User: Which surface of the target does this nanobody cover? The target is a glutaredoxin domain-containing protein from Triticum, possibly one domain of it.

Target sequence: MVSSTNEVRRTVQERPVVVVGRPECCLAVVARHLLLRQGVNPAVLEVSYDADPATLVYALRSKDDNTKLVTDVAFPVVFVGGRLLGGLDRLITMHIAEELVPLLRQAGALWL

Starting nanobody: EVQLVESGGGLVQAGGSLRLSCVASGIAIRTSALAWYRQPPGNERDWVATIFEDLLVYADSVKGRFTVSRDNAKNTLYLQMNSLEPEDTATYYCWDVLRKIWGQGTLVTVSS

In silico complex, binder last:
Amino acid sequence: MVSSTNEVRRTVQERPVVVVGRPECCLAVVARHLLLRQGVNPAVLEVSYDADPATLVYALRSKDDNTKLVTDVAFPVVFVGGRLLGGLDRLITMHIAEELVPLLRQAGALWL
Amino acid sequence: EVQLVESGGGLVQAGGSLRLSCVASGIAIRTSALAWYRQPPGNERDWVATIFEDLLVYADSVKGRFTVSRDNAKNTLYLQMNSLEPEDTATYYCWDVLRKIWGQGTLVTVSS
Repeated sequence: MVSSTNEVRRTVQERPVVVVGRPECCLAVVARHLLLRQGVNPAVLEVSYDADPATLVYALRSKDDNTKLVTDVAFPVVFVGGRLLGGLDRLITMHIAEELVPLLRQAGALWL
Repeated sequence: EVQLVESGGGLVQAGGSLRLSCVASGIAIRTSALAWYRQPPGNERDWVATIFEDLLVYADSVKGRFTVSRDNAKNTLYLQMNSLEPEDTATYYCWDVLRKIWGQGTLVTVSS
């Protein structure tokens, strides 16, 4: 049930959209439903209840990311096209701004 | 400047019903991402439901018993609670997902 950091890394690299949360993470359910509404079925992974989201995000960043350490990050975390998008608040913000669908298409999650 | 004020809590017998209100100021309920949470005595806050546009998502523990609705003219979010059980005893909170603002809470006590 609980995914390791290496399993999360592999899934983020293989799937166009990944939602990562703690077990029984209710906000991950909301993130999944918002994405499904757009026609995207994300990979949803659970990590240890004790997992630290900032440590996980840092471990998963690519060498090409010129991103400083993010210290105020909370589950659920959403990855699109192998890159950190953010949490539920970021997902909703992009949806309201009508930027979410173009991002999903760019990541290969939507064909039309 | 943004405020959320819950009301409608009280003492109710098991099997009974109660409707909670969350009145918002400084934001429009119609376009906001809002959630209900509850905090049982001595426990952490638990997610109950989220509403955003036509998206409605409920925790498994309340599906079929609780309903979220809006009255846009009154800028008010509602939580209709039916078939109440003693385990529903908690302080209920309204939460703005993007602004990360809590209301003050309203206490619901369900007696056996």

Expert: It covers a largely helical patch, formed by target residues from Cys26 to Arg37 and from Leu88 to Ile96. Much of it is nonpolar, with His33, His95 and the charged Arg37 and Asp89 alongside. Numbering is sequential along each chain, not an antibody scheme. All structures and changes in binding described here are predictions, not measurements. Each variant is compared with its parent, the best design so far.

User: What happens with binder phenylalanine 52 to tyrosine and aspartate 54 to proline, both in CDR2?

Expert: Phe52 rests against the target's Ile92, His95 and Ile96, and Asp54 forms a salt bridge with its Arg37. The pair is predicted to be strongly deleterious, with no reliable binding mode. A hydroxyl may fit poorly among the isoleucines, or proline may distort the loop; their effects cannot be separated.

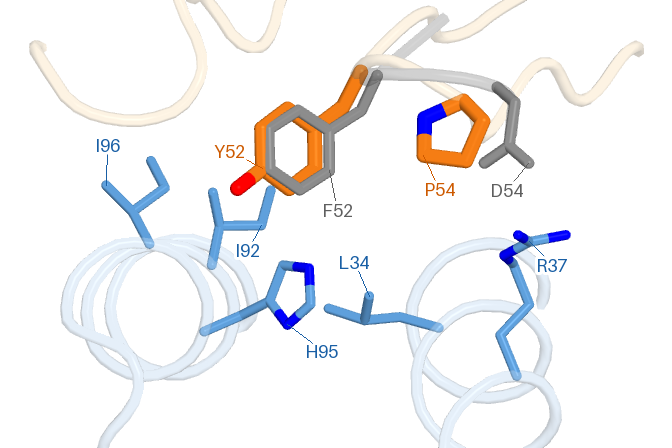
Phenylalanine 52 to tyrosine and aspartate 54 to proline, with old side chains gray, new ones orange and target Leu34, Arg37, Ile92, His95 and Ile96 blue. Only one of the repeated predictions is pictured each time, with dashes for its possible hydrogen bonds; a bond that most other predictions lack is treated as absent in the text.

User: And leucine 55 to tyrosine?

Expert: This CDR2 leucine lies against target His33 and Leu34. The modelled interface deteriorates sharply, and the nanobody has no dependable placement. A rigid ring with a polar tip probably suits this stretch of helix poorly.

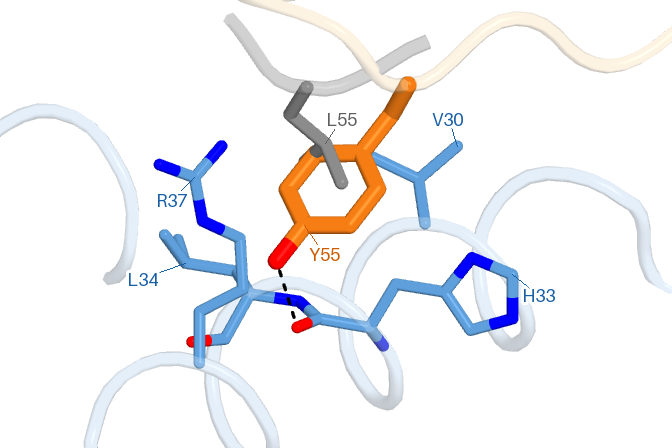
Leucine 55 to tyrosine, with target Val30, His33, Leu34 and Arg37.

User: What about threonine 50 to aspartate?

Expert: Thr50, in CDR2, contacts the target's Val30. The variant is predicted to bind much more weakly, and its position on the target is uncertain. Burying a carboxylate against valine would cost it water without offering a partner.

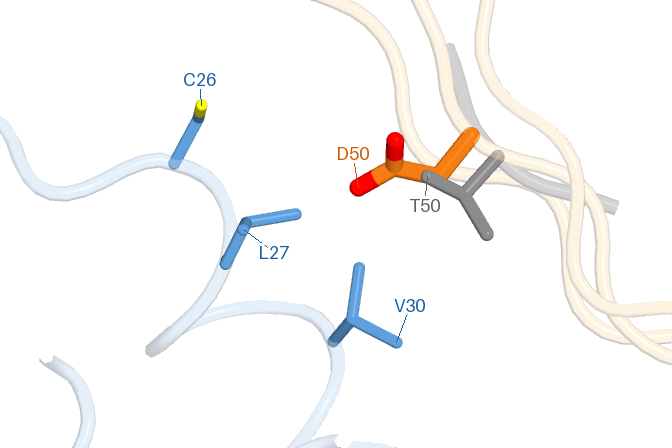
Threonine 50 to aspartate, near target Cys26, Leu27 and Val30.

User: How does glutamate 53 to isoleucine fare with valine 97 to asparagine?

Expert: Glu53 in CDR2 makes a salt bridge to target Arg37 and a hydrogen bond to His95, while Val97 in CDR3 touches target Leu88. Together the substitutions are expected to hurt badly. No trustworthy complex emerges, so the cause could lie at either position.

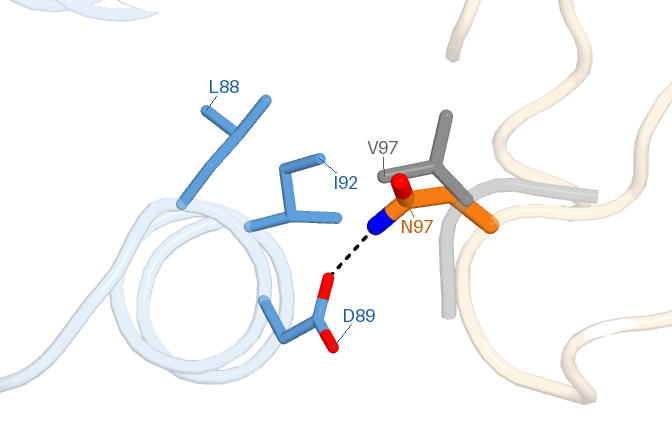
Valine 97 to asparagine, beside target Leu88, Asp89 and Ile92.

User: Take phenylalanine 52 to alanine with leucine 98 to methionine.

Expert: Phe52 covers target Ile92, His95 and Ile96; Leu98, in CDR3, meets Asp89 and Ile92. The prediction is strongly deleterious, without a settled pose. Alanine may leave a cavity, though methionine could contribute by altering the fit around Ile92.

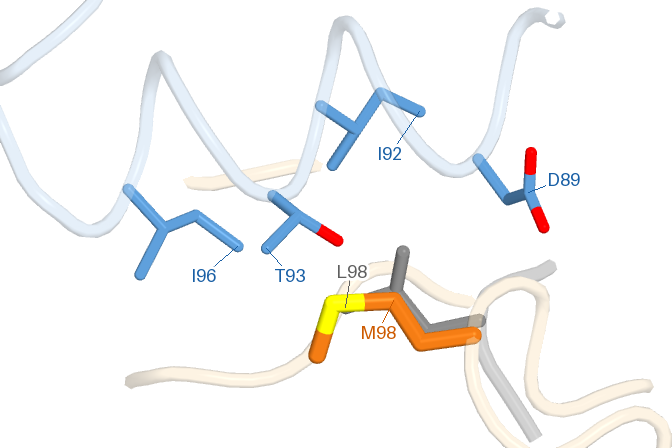
Leucine 98 to methionine, with target Asp89, Ile92, Thr93 and Ile96.

User: Suppose leucine 55 to phenylalanine comes with leucine 98 to phenylalanine.

Expert: Leu55 sits against target His33 and Leu34, and Leu98 against Asp89 and Ile92. This variant is predicted to bind more weakly, and its docking is unresolved. Both positions stay hydrophobic, so size or shape is the likelier problem at one or both.

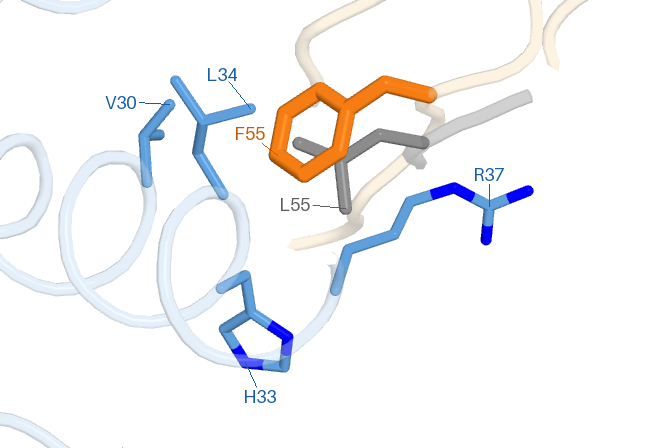
Leucine 55 to phenylalanine, near target Val30, His33, Leu34 and Arg37.

User: What of alanine 33 to isoleucine plus valine 97 to serine?

Expert: The binder's Ala33, in CDR1, touches target Ile92, and Val97 touches Leu88. The combination is expected to hurt, and gives no reliable arrangement. Isoleucine might crowd the interface, or serine might give up useful nonpolar contact.

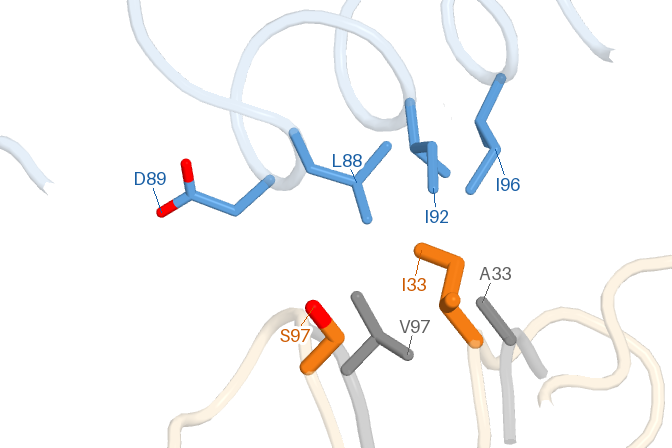
Alanine 33 to isoleucine and valine 97 to serine, with target Leu88, Asp89, Ile92 and Ile96.

User: And leucine 55 to methionine?

Expert: Leu55 contacts target His33 and Leu34. The modelled interface improves, and this variant becomes the parent. Met55 keeps those neighbours and reaches Arg37. The binder's Phe52 also gains contact with target Leu34, and Glu53 settles against His95. A slender, flexible chain probably follows the helix better than branched leucine or a ring.

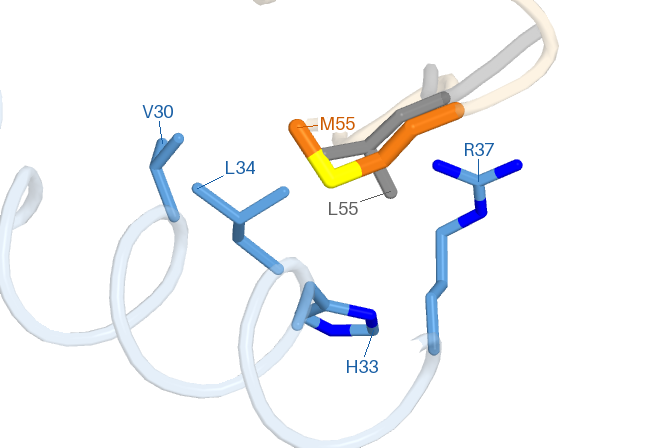
Leucine 55 to methionine, beside target Val30, His33, Leu34 and Arg37.

User: What does methionine 55 to aspartate do?

Expert: Met55 spans target His33, Leu34 and Arg37. Aspartate is predicted to be highly deleterious, leaving the binding mode undefined. Despite the nearby positive charge, this position appears to need nonpolar contact that a short acid cannot supply.

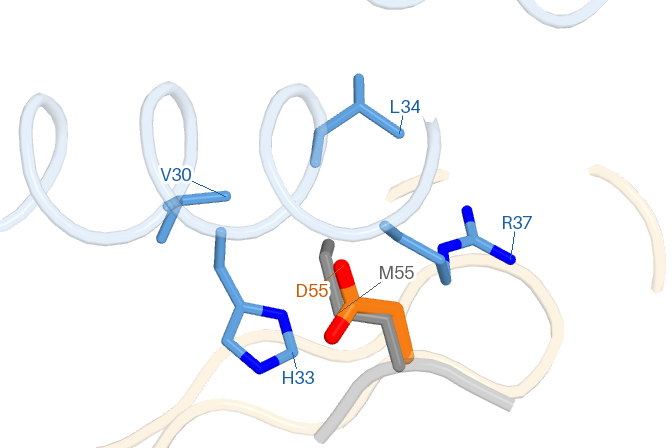
Methionine 55 to aspartate, with target Val30, His33, Leu34 and Arg37.

User: How about valine 57 to threonine?

Expert: Val57, in CDR2, leans on target Val30 and His33. Weaker binding is predicted. Thr57 only grazes Val29, Val30 and His33. Met55 loses Arg37 and Glu53 loses its packing against His95, although Val97 picks up Leu88. The two side chains are similar in shape, so trading a methyl for a hydroxyl probably loosens the nonpolar fit.

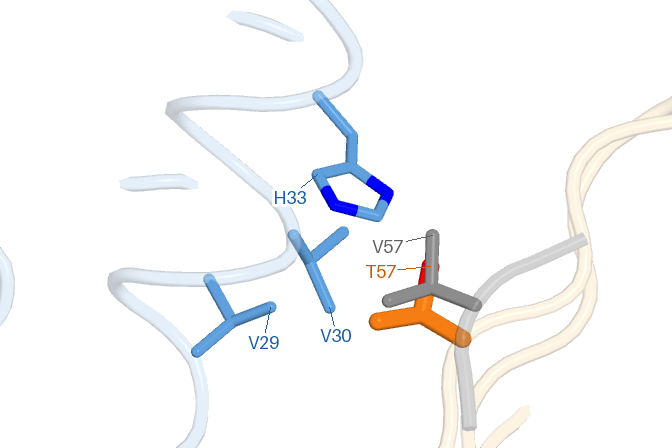
Valine 57 to threonine, near target Val29, Val30 and His33.

User: Consider alanine 33 to glutamine with leucine 98 to phenylalanine.

Expert: Both original residues touch target Ile92, and Leu98 also meets Asp89. The modelled interface deteriorates greatly, with no credible placement. Two larger side chains may overcrowd Ile92, but neither can be singled out.

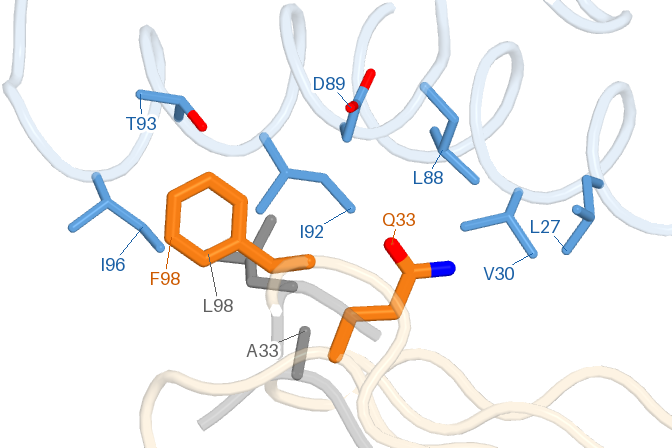
Leucine 98 to phenylalanine and alanine 33 to glutamine, with target residues including Leu88, Asp89, Ile92 and Ile96.

User: And methionine 55 to tyrosine with leucine 98 to glutamine?

Expert: Met55 lies along target His33, Leu34 and Arg37, and Leu98 against Asp89 and Ile92. The variant is predicted to bind far more weakly, and its pose is uncertain. Tyr55 alone is already unfavorable in the starting design, so this says little about Gln98.

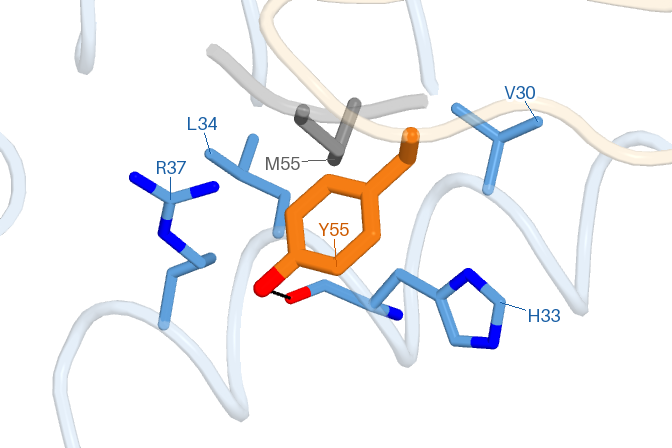
Methionine 55 to tyrosine, beside target Val30, His33, Leu34 and Arg37.

User: What happens with phenylalanine 52 to isoleucine?

Expert: In the parent, Phe52 touches target Leu34, Ile92, His95 and Ile96. The substitution is predicted to be beneficial and is carried forward. Ile52 retains only Ile92, and Glu53 stops packing against His95. These reduced contacts do not explain the gain; perhaps a compact hydrophobic side chain lets the loop sit with less strain.

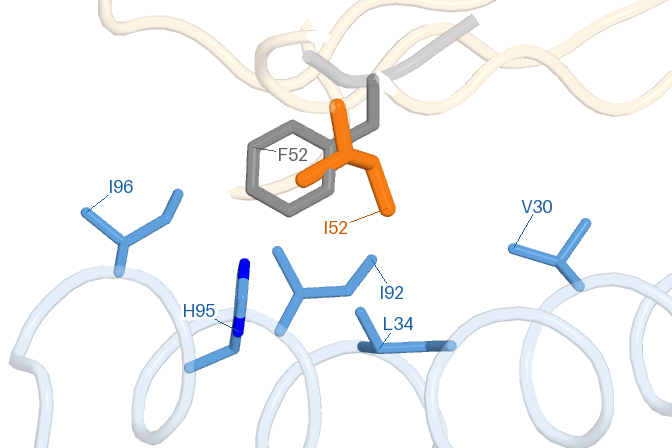
Phenylalanine 52 to isoleucine, with target Val30, Leu34, Ile92, His95 and Ile96.

User: What about isoleucine 29 to leucine with glutamate 53 to methionine?

Expert: Ile29, in CDR1, has no lasting contact with the target, while Glu53 now hydrogen-bonds to target His95. The pair is expected to help, and both substitutions enter the parent. Leu29 likewise makes no steady contact, and Met53 trades the hydrogen bond for contact with target Ile96. That nonpolar pairing is a plausible reason, but an indirect effect of Leu29 remains possible.

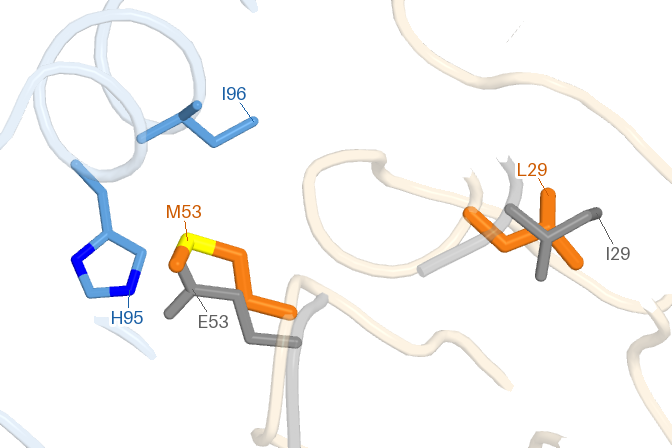
Glutamate 53 to methionine and isoleucine 29 to leucine, with target His95 and Ile96.

User: How does isoleucine 52 to phenylalanine do with leucine 98 to asparagine?

Expert: Ile52 touches target Ile92, and Leu98 touches Asp89 and Ile92. The result is predicted to be strongly deleterious. Phe52 regains Leu34, His95 and Ile96. Asn98 stays against Ile92 and hydrogen-bonds to target Thr93 and the backbone of Asp89, but Met53 loses Ile96. The ring may displace methionine, or the new bonds may not repay the cost of burying an amide.

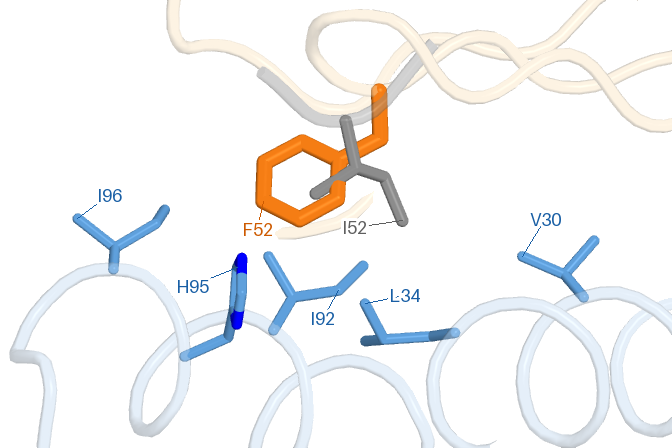
Isoleucine 52 to phenylalanine, near target Val30, Leu34, Ile92, His95 and Ile96.

User: And serine 32 to leucine with isoleucine 52 to phenylalanine?

Expert: Ser32, in CDR1, just brushes target Ile96, and Ile52 contacts Ile92. Here the modelled interface deteriorates severely. Leu32 finds no stable partner, Phe52 spreads over Leu34, Ile92, His95 and Ile96, and Val97 gains Leu88. Met53 again loses Ile96, suggesting that it competes with Phe52 for that surface, though Leu32 may share the blame.

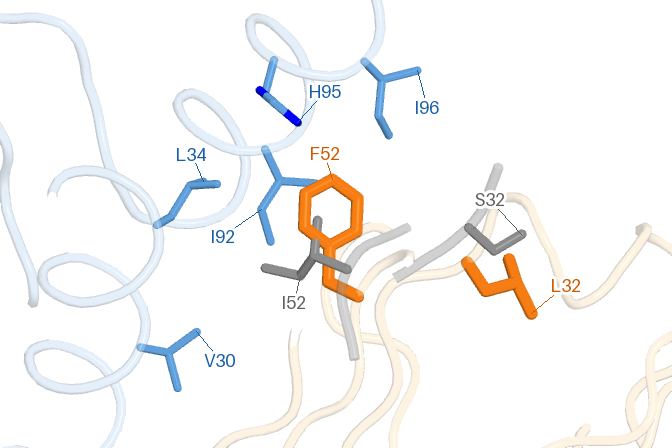
Isoleucine 52 to phenylalanine and serine 32 to leucine, with target Val30, Leu34, Ile92, His95 and Ile96.

User: What does aspartate 54 to threonine do?

Expert: Asp54 forms a salt bridge with target Arg37. The substitution is predicted to be neutral, and the parent keeps aspartate. Thr54 hydrogen-bonds to the same arginine, so an uncharged polar partner seems about as suitable.

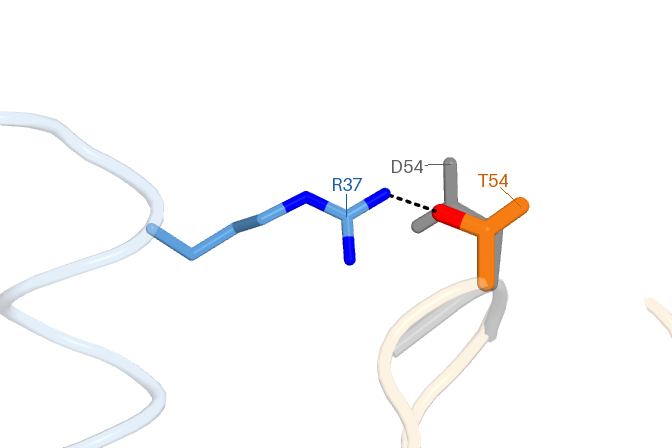
Aspartate 54 to threonine, beside target Arg37.

User: Which design comes out best overall?

Expert: The one combining leucine 55 to methionine, phenylalanine 52 to isoleucine, isoleucine 29 to leucine and glutamate 53 to methionine. It is predicted to bind much more tightly than the start, with a confidently modelled interface.

Final nanobody: EVQLVESGGGLVQAGGSLRLSCVASGIALRTSALAWYRQPPGNERDWVATIIMDMLVYADSVKGRFTVSRDNAKNTLYLQMNSLEPEDTATYYCWDVLRKIWGQGTLVTVSS

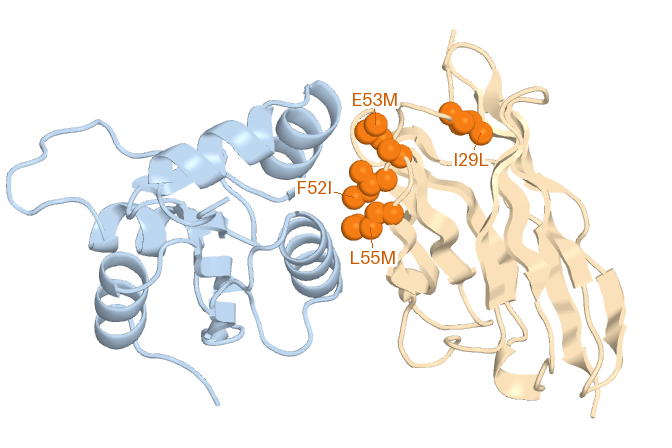
The whole final complex, with the target pale blue, the binder pale orange and side chains that differ from the start as orange spheres.

User: So what does this target want from a binder?

Expert: The predictions favor well-fitted nonpolar side chains across both helical stretches. On one side, the binder's Met55 lies along target His33, Leu34 and Arg37, Val57 meets His33, and Thr50 and framework Trp47 cover Val30, with Trp47 also reaching Cys26. On the other, Ala33, Ile52 and Leu98 surround target Ile92, and Met53 meets Ile96. Binder position 54 offers Arg37 a polar partner, charged or not, and Lys100 pairs with target Asp89, although neither Lys100 nor Trp47 is varied.

The clearest preferences are flexible methionine at 55, isoleucine over phenylalanine at 52 and valine over threonine at 57. The predictions argue against aspartate at 50 or 55 and tyrosine at 55. Keeping Ala33, Val97 and Leu98 is a more tentative choice, since their replacements appear only in pairs. Extra contacts or hydrogen bonds do not by themselves mean tighter predicted binding.